Designing a nanobody against an Oppiidae gamma-glutamylcyclotransferase family protein

The nanobody covers a patch of strands and loops on its target, a gamma-glutamylcyclotransferase family protein from Oppiidae. This surface mixes hydrophobic side chains, acidic groups and exposed backbone.

Target: MITKPDRYLMFVYGTIKTGQPNHYILKDPDNGEAEFICGAESIDKWPLVIGSKYNVPYLLHKRHFGKRIYGELWSVDINMQNKMDDFEAHPRFYRRMEIPVLTDDNTPVKAWAYFLIDYKPHLLDLDTYENYNTYGDHGLRYVEGCERHDHPKAPVSQIACKT

Starting nanobody: DVQLVESGGGVVQPGGSLRLSCVASGYTISDSNSGWYRQAPGKEREKVAHINQYGGTGYADSAKGRFTISRDESKNTVYLQMNSLRPEDTAAYYCRAFVFDTIRVYWGQGTLVTVSS

Backbone model:
């Protein structure tokens, strides 16, 4: 009998993080199981930028550039990981990669994070962040899918918005 | 089968002490991060202390200087020594472990601590 791993450790740093616009993905039991573990920081520096006309947080795949990234560790089952992959358009748009992160009690662990690999170089000229918040001082509030009229990645019907 | 069993709670007067124990089975405590949490009536569960796989410790501000987390690997047990207890320490106390091999969090059943005159 072939058995799959029961759980996958995910490092969420963007709109899926607690208090951010797409956190509902982790809370919906129809998507699968998700369990909060702790806050965490990436061990390496990465450029986390806010770009496009929709103010999307992008974690750019340029190691040692930017800042250490604050995020959350979540234990998910395969169904939830597949849902997150689908939401992030992995592997075509974002690429899920394991990186070392430091738990809030100072233990290094490996966790999956979504990176933008094929990014236009001018994104490196944007401000970099360590802790994403759509309501942060930057004034670049995330534009949810249901508010978009022409977003190519996400049909409006697949993204629930609160009315 | 991972299991955490707390003991050592009870009723104590202000200024008194208690020692809580959390016996782990189904994994080795050195392969985990462990902690003590508490929940008072009408309040959210909050972290009190943690001890990581390397023996490094940390405490909530409300516990610093009064509580000490420790472990005994030979007994697979995590402890919380609580000194100088106050009425506001009254809560159910829970042992928590993040176990690396399972990538899951486990909780004990809780043990009640009551600090009253």
């Amino acid at each position: 009998m072939i058995t799959k791993p029961d759980r996958y450790l995910m490092f969420v740093y963007g709109t899926i993080k607690t208090g951010q616009p797409n956190h509902y993905i982790l809370k919906d039991p129809d998507n699968g199981e998700a369990e909060f573990i702790c806050g965490a920081e990436s061990i390496d520096k990465w450029p986390l930028v806010i770009g496009s006309k929709y103010n999307v947080p992008y974690l750019l795949h340029k190691r040692h550039f930017g800042k250490r990234i604050y995020g959350e560790l979540w234990s998910v089952d395969i169904n939830m990981q597949n849902k997150m992959d689908d939401f992030e358009a992995h592997p075509r748009f974002y690429r899920r990669m394991e990186i070392p992160v430091l738990t809030d009690d100072n233990t290094p662990v490996k966790a999956w994070a979504y990176f933008l690999i094929d990014y236009k170089p001018h994104l490196l000229d944007l401000d970099t962040y360590e802790n994403y918040n759509t309501y942060g001082d930057h004034g670049l509030r995330y534009v949810e899918g249901c508010e978009r009229h022409d977003h190519p990645k996400a049909p409006v019907s697949q993204i629930a918005c609160k009315t | 089968d991972v299991q955490l069993v707390e003991s050592g709670g009870g009723v104590v007067q202000p200024g008194g002490s208690l020692r809580l124990s959390c016996v782990a089975s189904g994994y080795t405590i050195s392969d985990s991060n462990s902690g003590w949490y508490r929940q008072a009536p009408g309040k959210e569960r909050e972290k009190v202390a943690h001890i990581n796989q390397y023996g490094g410790t940390g405490y909530a501000d409300s516990a610093k200087g009064r509580f000490t987390i420790s472990r005994d690997e030979s007994k697979n047990t995590v402890y919380l020594q609580m000194n100088s207890l106050r009425p506001e320490d009254t809560a159910a106390y829970y042992c928590r472990a993040f176990v690396f091999d399972t990538i899951r969090v486990y909780w004990g059943q809780g043990t009640l601590v009551t600090v009253s005159s």

The target's strands contribute Leu9, Glu35, Ile37, Ser75 and Thr107, and its loops Arg7, Asp104 and Asp105. Numbering is sequential along each chain, not by an antibody scheme. All interfaces are modelled, and their effects on binding are computed rather than measured. Each design makes substitutions in the incumbent, the best nanobody so far.

Problem: What does Q53F+I103V do to the starting nanobody?

Solution: Predicted affinity falls. Originally, binder Gln53 rests on target Thr107, and binder Ile103 on target Arg7, Tyr8 and Leu9. The shorter valine may cover less surface, but the variant cannot be placed reliably.

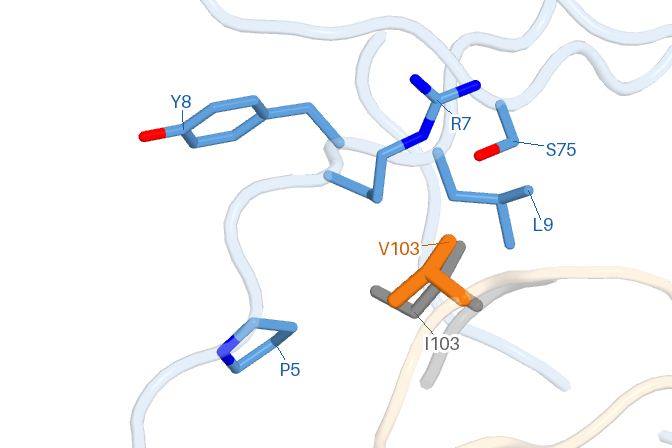
I103V near target Arg7, Tyr8, Leu9 and Ser75, with the old side chain gray, the new one orange and target residues blue. Only one of the repeated predictions is pictured each time, with dashes for its possible hydrogen bonds; the text counts only contacts that most of the models share.

Problem: How does N33R+F98Y fare?

Solution: Predicted affinity falls sharply. In the incumbent, CDR1 Asn33 hydrogen-bonds to target Asp105 and Thr107, while CDR3 Phe98 lies against target Leu9 and Ile37. The new arrangement is uncertain, but arginine may crowd its site, or tyrosine's hydroxyl may suit hydrophobic neighbours poorly.

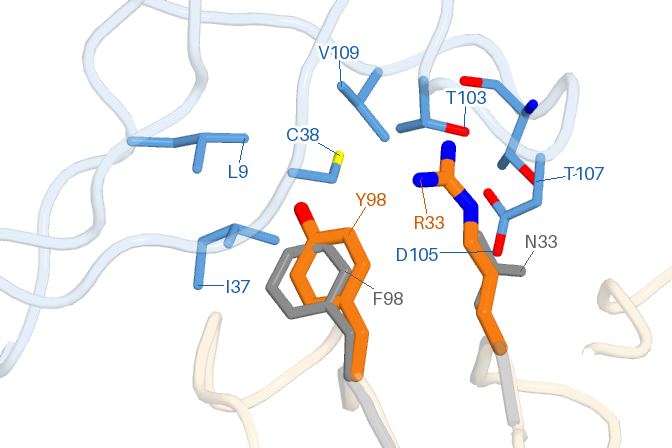
N33R+F98Y overlaid on the incumbent's pose, near target Leu9, Ile37, Asp105 and Thr107.

Problem: What follows from Q53H+V105P?

Solution: A large fall in predicted affinity follows, with no dependable binding geometry. Binder Val105 normally touches target Ile37 and hydrogen-bonds through its backbone to target Glu35. Proline lacks an amide hydrogen and could disrupt that pairing, though the histidine may also contribute.

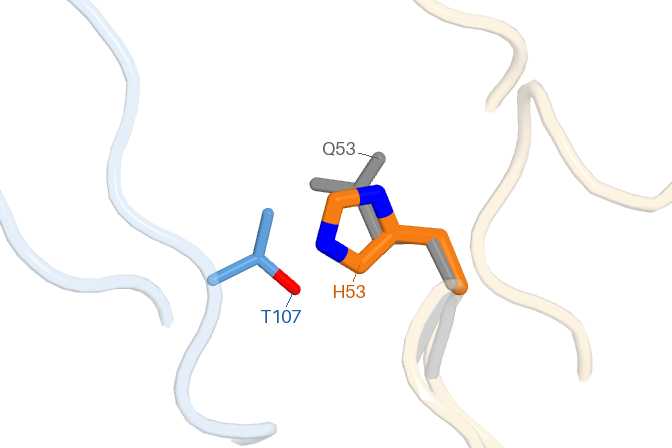
Q53H overlaid on the incumbent's pose, beside target Thr107.

Problem: What happens with Y54F+F98L?

Solution: Modelled affinity falls steeply. Binder Tyr54, which meets target Pro108, loses its hydroxyl, and binder Phe98 gives up the ring covering target Leu9 and Ile37. Either loss could matter, and the new contacts are unresolved.

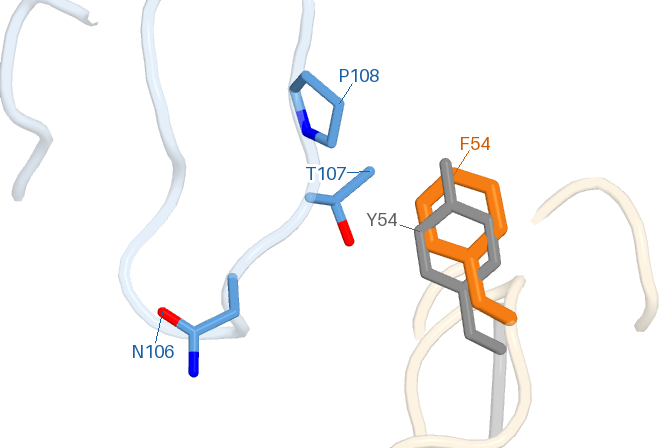
Y54F beside target Asn106, Thr107 and Pro108.

Problem: How does N33S+F100W compare?

Solution: Predicted affinity rises, and this design becomes the incumbent. Binder Ser33 keeps the hydrogen bond to target Asp105 but not to Thr107. Binder Trp100 retains phenylalanine's contact with target Thr107 and also reaches Val109. The compact serine or broader ring may outweigh packing lost between binder Gln53 and target Thr107, and between binder Phe98 and target Leu9.

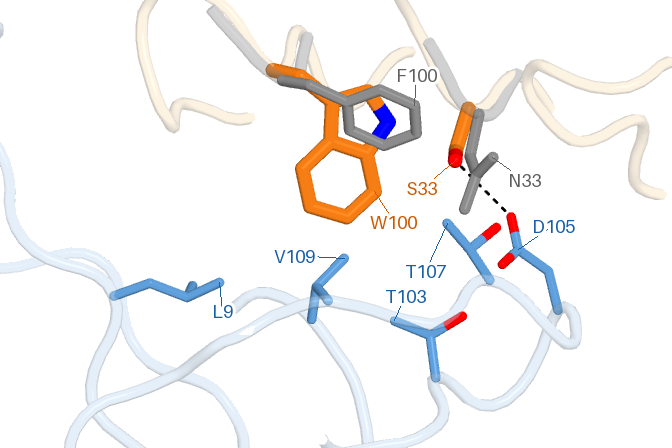
N33S+F100W near target Asp105, Thr107 and Val109.

Problem: What does Q53P+Y54N do to this incumbent?

Solution: Predicted affinity falls a long way, and the pose becomes uncertain. Binder Gln53 and Tyr54 only graze the target around Thr107 and Pro108, so their contacts explain little. A change in CDR2 shape is possible.

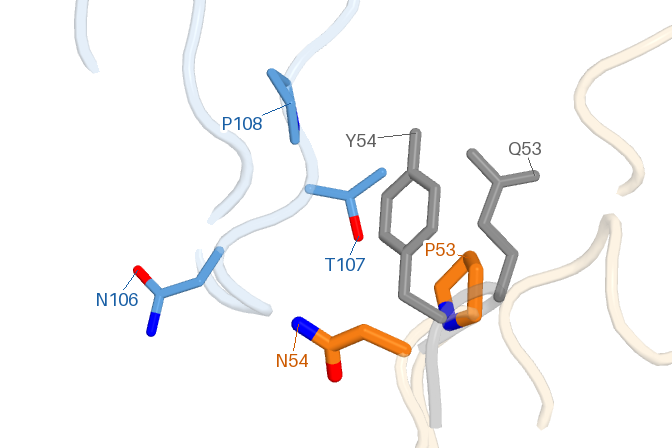
Q53P+Y54N beside target Asn106, Thr107 and Pro108.

Problem: What is the effect of R96V+F98L?

Solution: Computed affinity falls. Binder Arg96 hydrogen-bonds to the backbone of target Ile37, whereas valine makes no lasting contact. Binder Leu98 still meets Ile37, and binder Trp100 gains target Thr103. The missing hydrogen bond is a plausible cause, although it is not isolated.

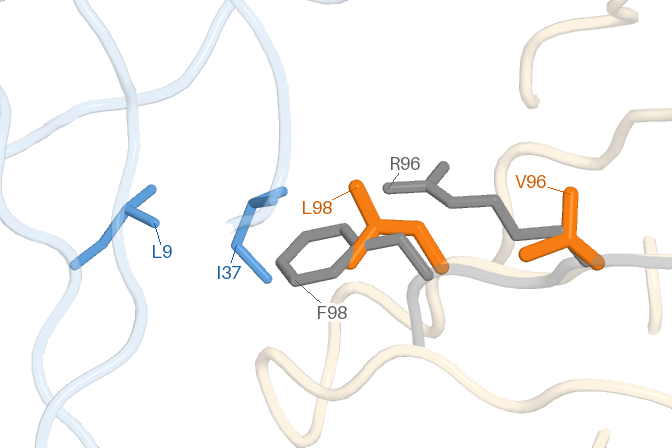
R96V+F98L near target Leu9 and Ile37.

Problem: Where does N52D+V105T lead?

Solution: It leads to a steep fall in predicted affinity, without a trustworthy pose. Binder Asn52 hydrogen-bonds to the backbone of target Asp105; aspartate removes a donor and brings negative charge to an acidic loop. Threonine may also suit target Ile37 less than binder Val105 does.

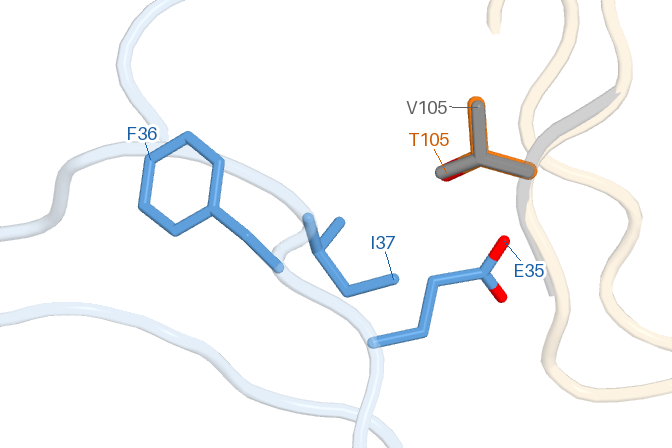
V105T overlaid on the incumbent's pose, near target Glu35, Phe36 and Ile37.

Problem: How does Q53F+I103Y fare?

Solution: Predicted affinity falls. Binder Phe53, like glutamine, only brushes target Thr107. Binder Tyr103 keeps the backbone hydrogen bond to target Ser75 and contact with Arg7 and Leu9, but loses isoleucine's packing against target Pro5 and Ser75. A flat ring may fit less snugly here.

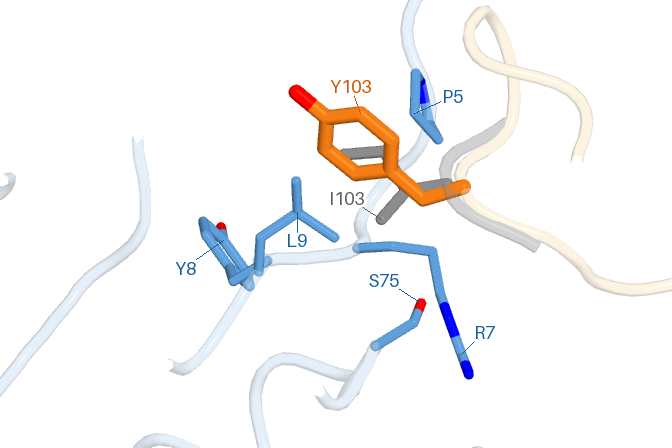
I103Y among target Pro5, Arg7, Leu9 and Ser75.

Problem: What comes of S33T+I103V?

Solution: The result is a fall in predicted affinity. Binder Thr33 still hydrogen-bonds to target Asp105, but binder Val103 no longer reaches target Pro5. Binder Lys47 loses its salt bridge to target Asp104, and binder Val105 leaves target Ile37. These losses may outweigh binder Arg96's new hydrogen bond to the backbone of target Phe36.

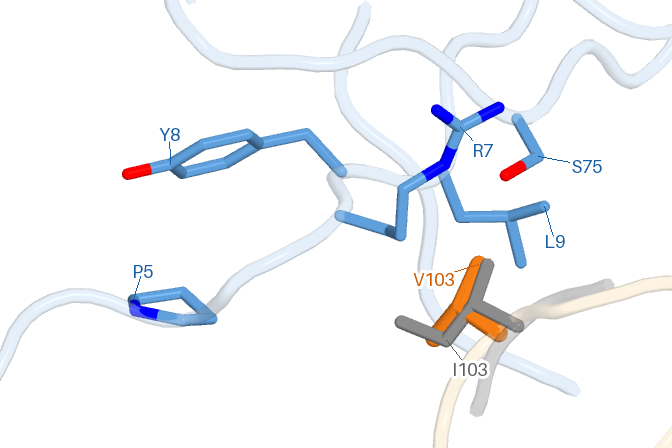
I103V among target Pro5, Arg7, Leu9 and Ser75.

Problem: What happens with S33N+F98Y?

Solution: Predicted affinity falls heavily, and no clear pose emerges. Binder Ser33 hydrogen-bonds to target Asp105 in the incumbent, and binder Phe98 touches target Ile37. The starting design accommodates asparagine, which casts suspicion on tyrosine's hydroxyl without singling it out.

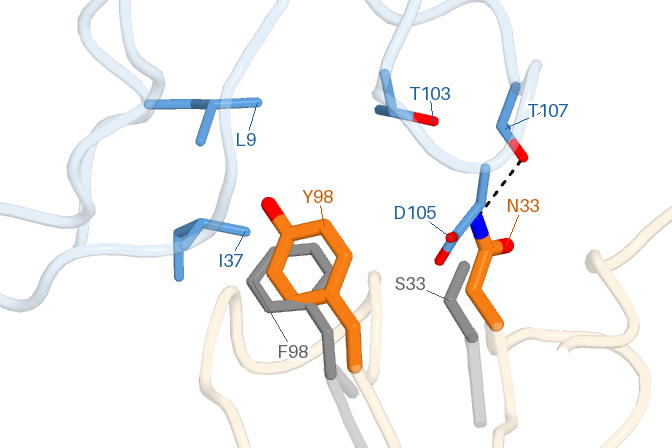
S33N+F98Y near target Leu9, Ile37, Asp105 and Thr107.

Problem: How does H50N+R96L compare?

Solution: Modelled affinity falls far below the incumbent's. Binder His50 leans on target Asp105, which asparagine may cover less well, and leucine cannot reproduce binder Arg96's hydrogen bond to target Ile37. The variant's placement is too uncertain to confirm either explanation.

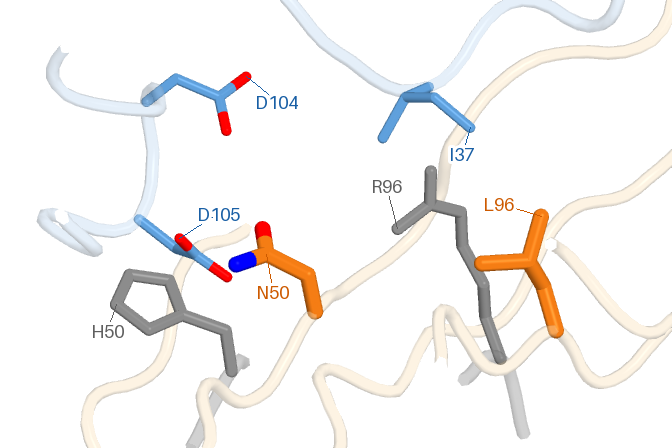
H50N+R96L near target Ile37, Asp104 and Asp105.

Problem: What is the effect of Q53P+W100F?

Solution: Predicted affinity rises sharply, making this the incumbent. Binder Pro53 sits against target Thr107, which glutamine only skims. Binder Phe100 keeps Thr107 and gives up target Val109, while binder Tyr54 and Phe98 regain their packing against target Pro108 and Leu9, respectively. Proline may steady CDR2, but its earlier pairing with Y54N suggests that any benefit depends on context.

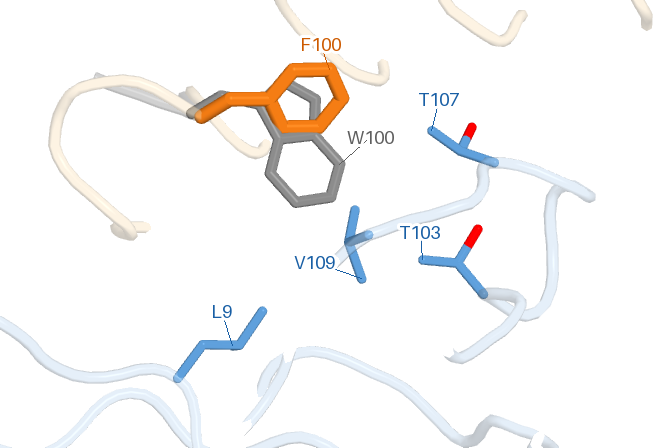
W100F near target Leu9, Thr103, Thr107 and Val109.

Problem: What does H50K+N52K do to this incumbent?

Solution: Predicted affinity falls greatly. Binder His50 and Asn52 both fit against target Asp105, with Asn52 hydrogen-bonding to its backbone. Lysines complement the loop's charge yet yield no reliable pose, suggesting that shape and hydrogen-bond geometry matter more.

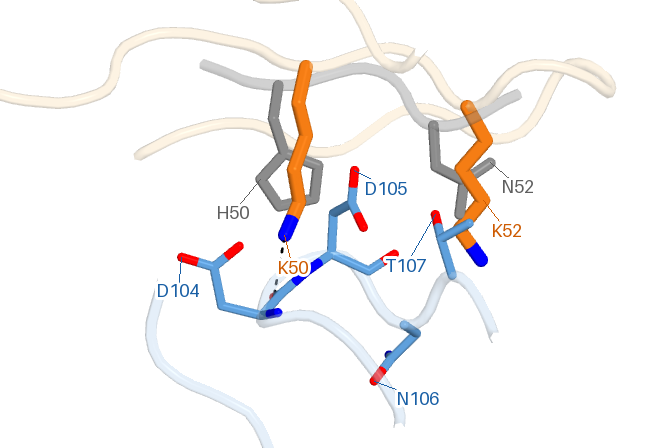
H50K+N52K beside target Asp104, Asp105, Asn106 and Thr107.

Problem: What follows from S33N+V105L?

Solution: Computed affinity falls. Binder Ser33 now hydrogen-bonds to target Asp105 and Thr107; asparagine touches both but bonds only to Thr107. Binder Leu105 rests against target Glu35, losing valine's backbone hydrogen bond there and its contact with target Ile37. Either larger side chain may be responsible.

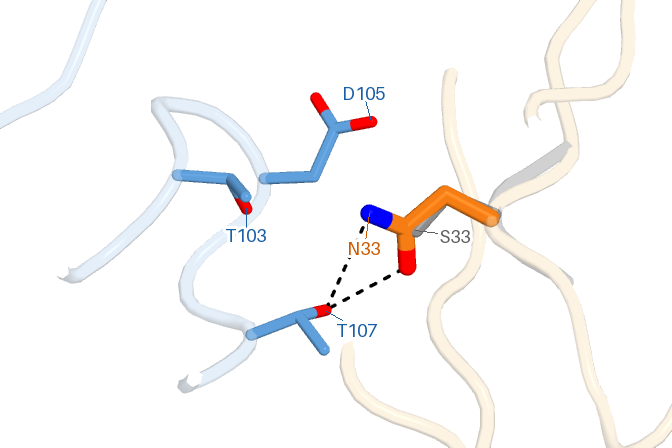
S33N near target Thr103, Asp105 and Thr107.

Problem: How does S33N+F98L fare?

Solution: There is a large fall in predicted affinity, and the new contacts cannot be assigned. The substitutions may disturb both binder Ser33's hydrogen bonds to target Asp105 and Thr107 and binder Phe98's fit against target Leu9 and Ile37.

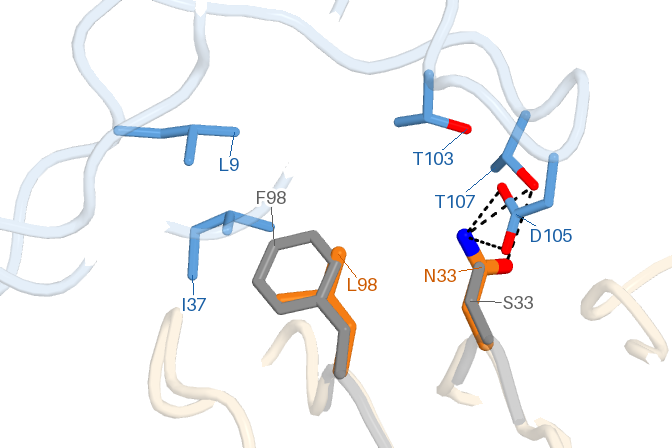
S33N+F98L near target Leu9, Ile37, Asp105 and Thr107.

The best design overall carries N33S+Q53P, with binder position 100 back at phenylalanine. Its predicted affinity is far above the starting nanobody's, and its interface is modelled with confidence.

Final nanobody: DVQLVESGGGVVQPGGSLRLSCVASGYTISDSSSGWYRQAPGKEREKVAHINPYGGTGYADSAKGRFTISRDESKNTVYLQMNSLRPEDTAAYYCRAFVFDTIRVYWGQGTLVTVSS

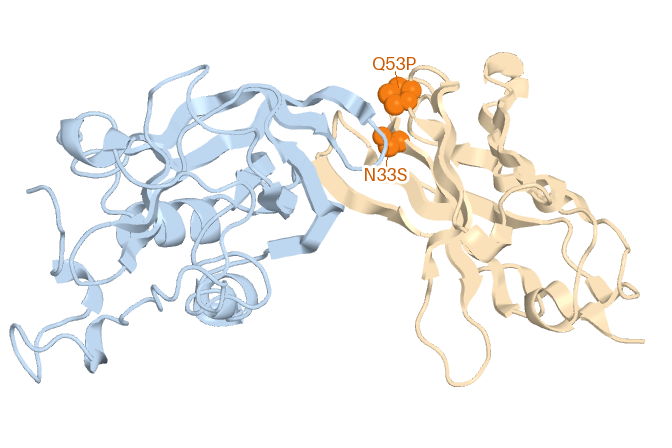
The final complex, with the target pale blue, the binder pale orange and the N33S+Q53P side chains as orange spheres.

Along the target's stretch from Asp105 to Pro108, the predictions favor a small hydrogen-bonding serine at binder position 33 together with proline at 53. Binder His50 and Asn52 supply a close polar fit against Asp105, while binder Tyr54 and Phe100 provide aromatic cover for target Pro108 and Thr107.

Around target Leu9 and Ile37, they favor the binder's aromatic Phe98 and branched hydrophobic Ile103 and Val105, the latter pair hydrogen-bonding through their backbones to target Ser75 and Glu35. Binder Arg96 adds a long donor that reaches the target's backbone.

The predictions argue against lysines at binder positions 50 and 52, aspartate at 52, arginine at 33, aliphatic residues at 96, and replacing Tyr54, Phe98, Ile103 or Val105. Because every design pairs its substitutions, these single-position preferences remain inferences.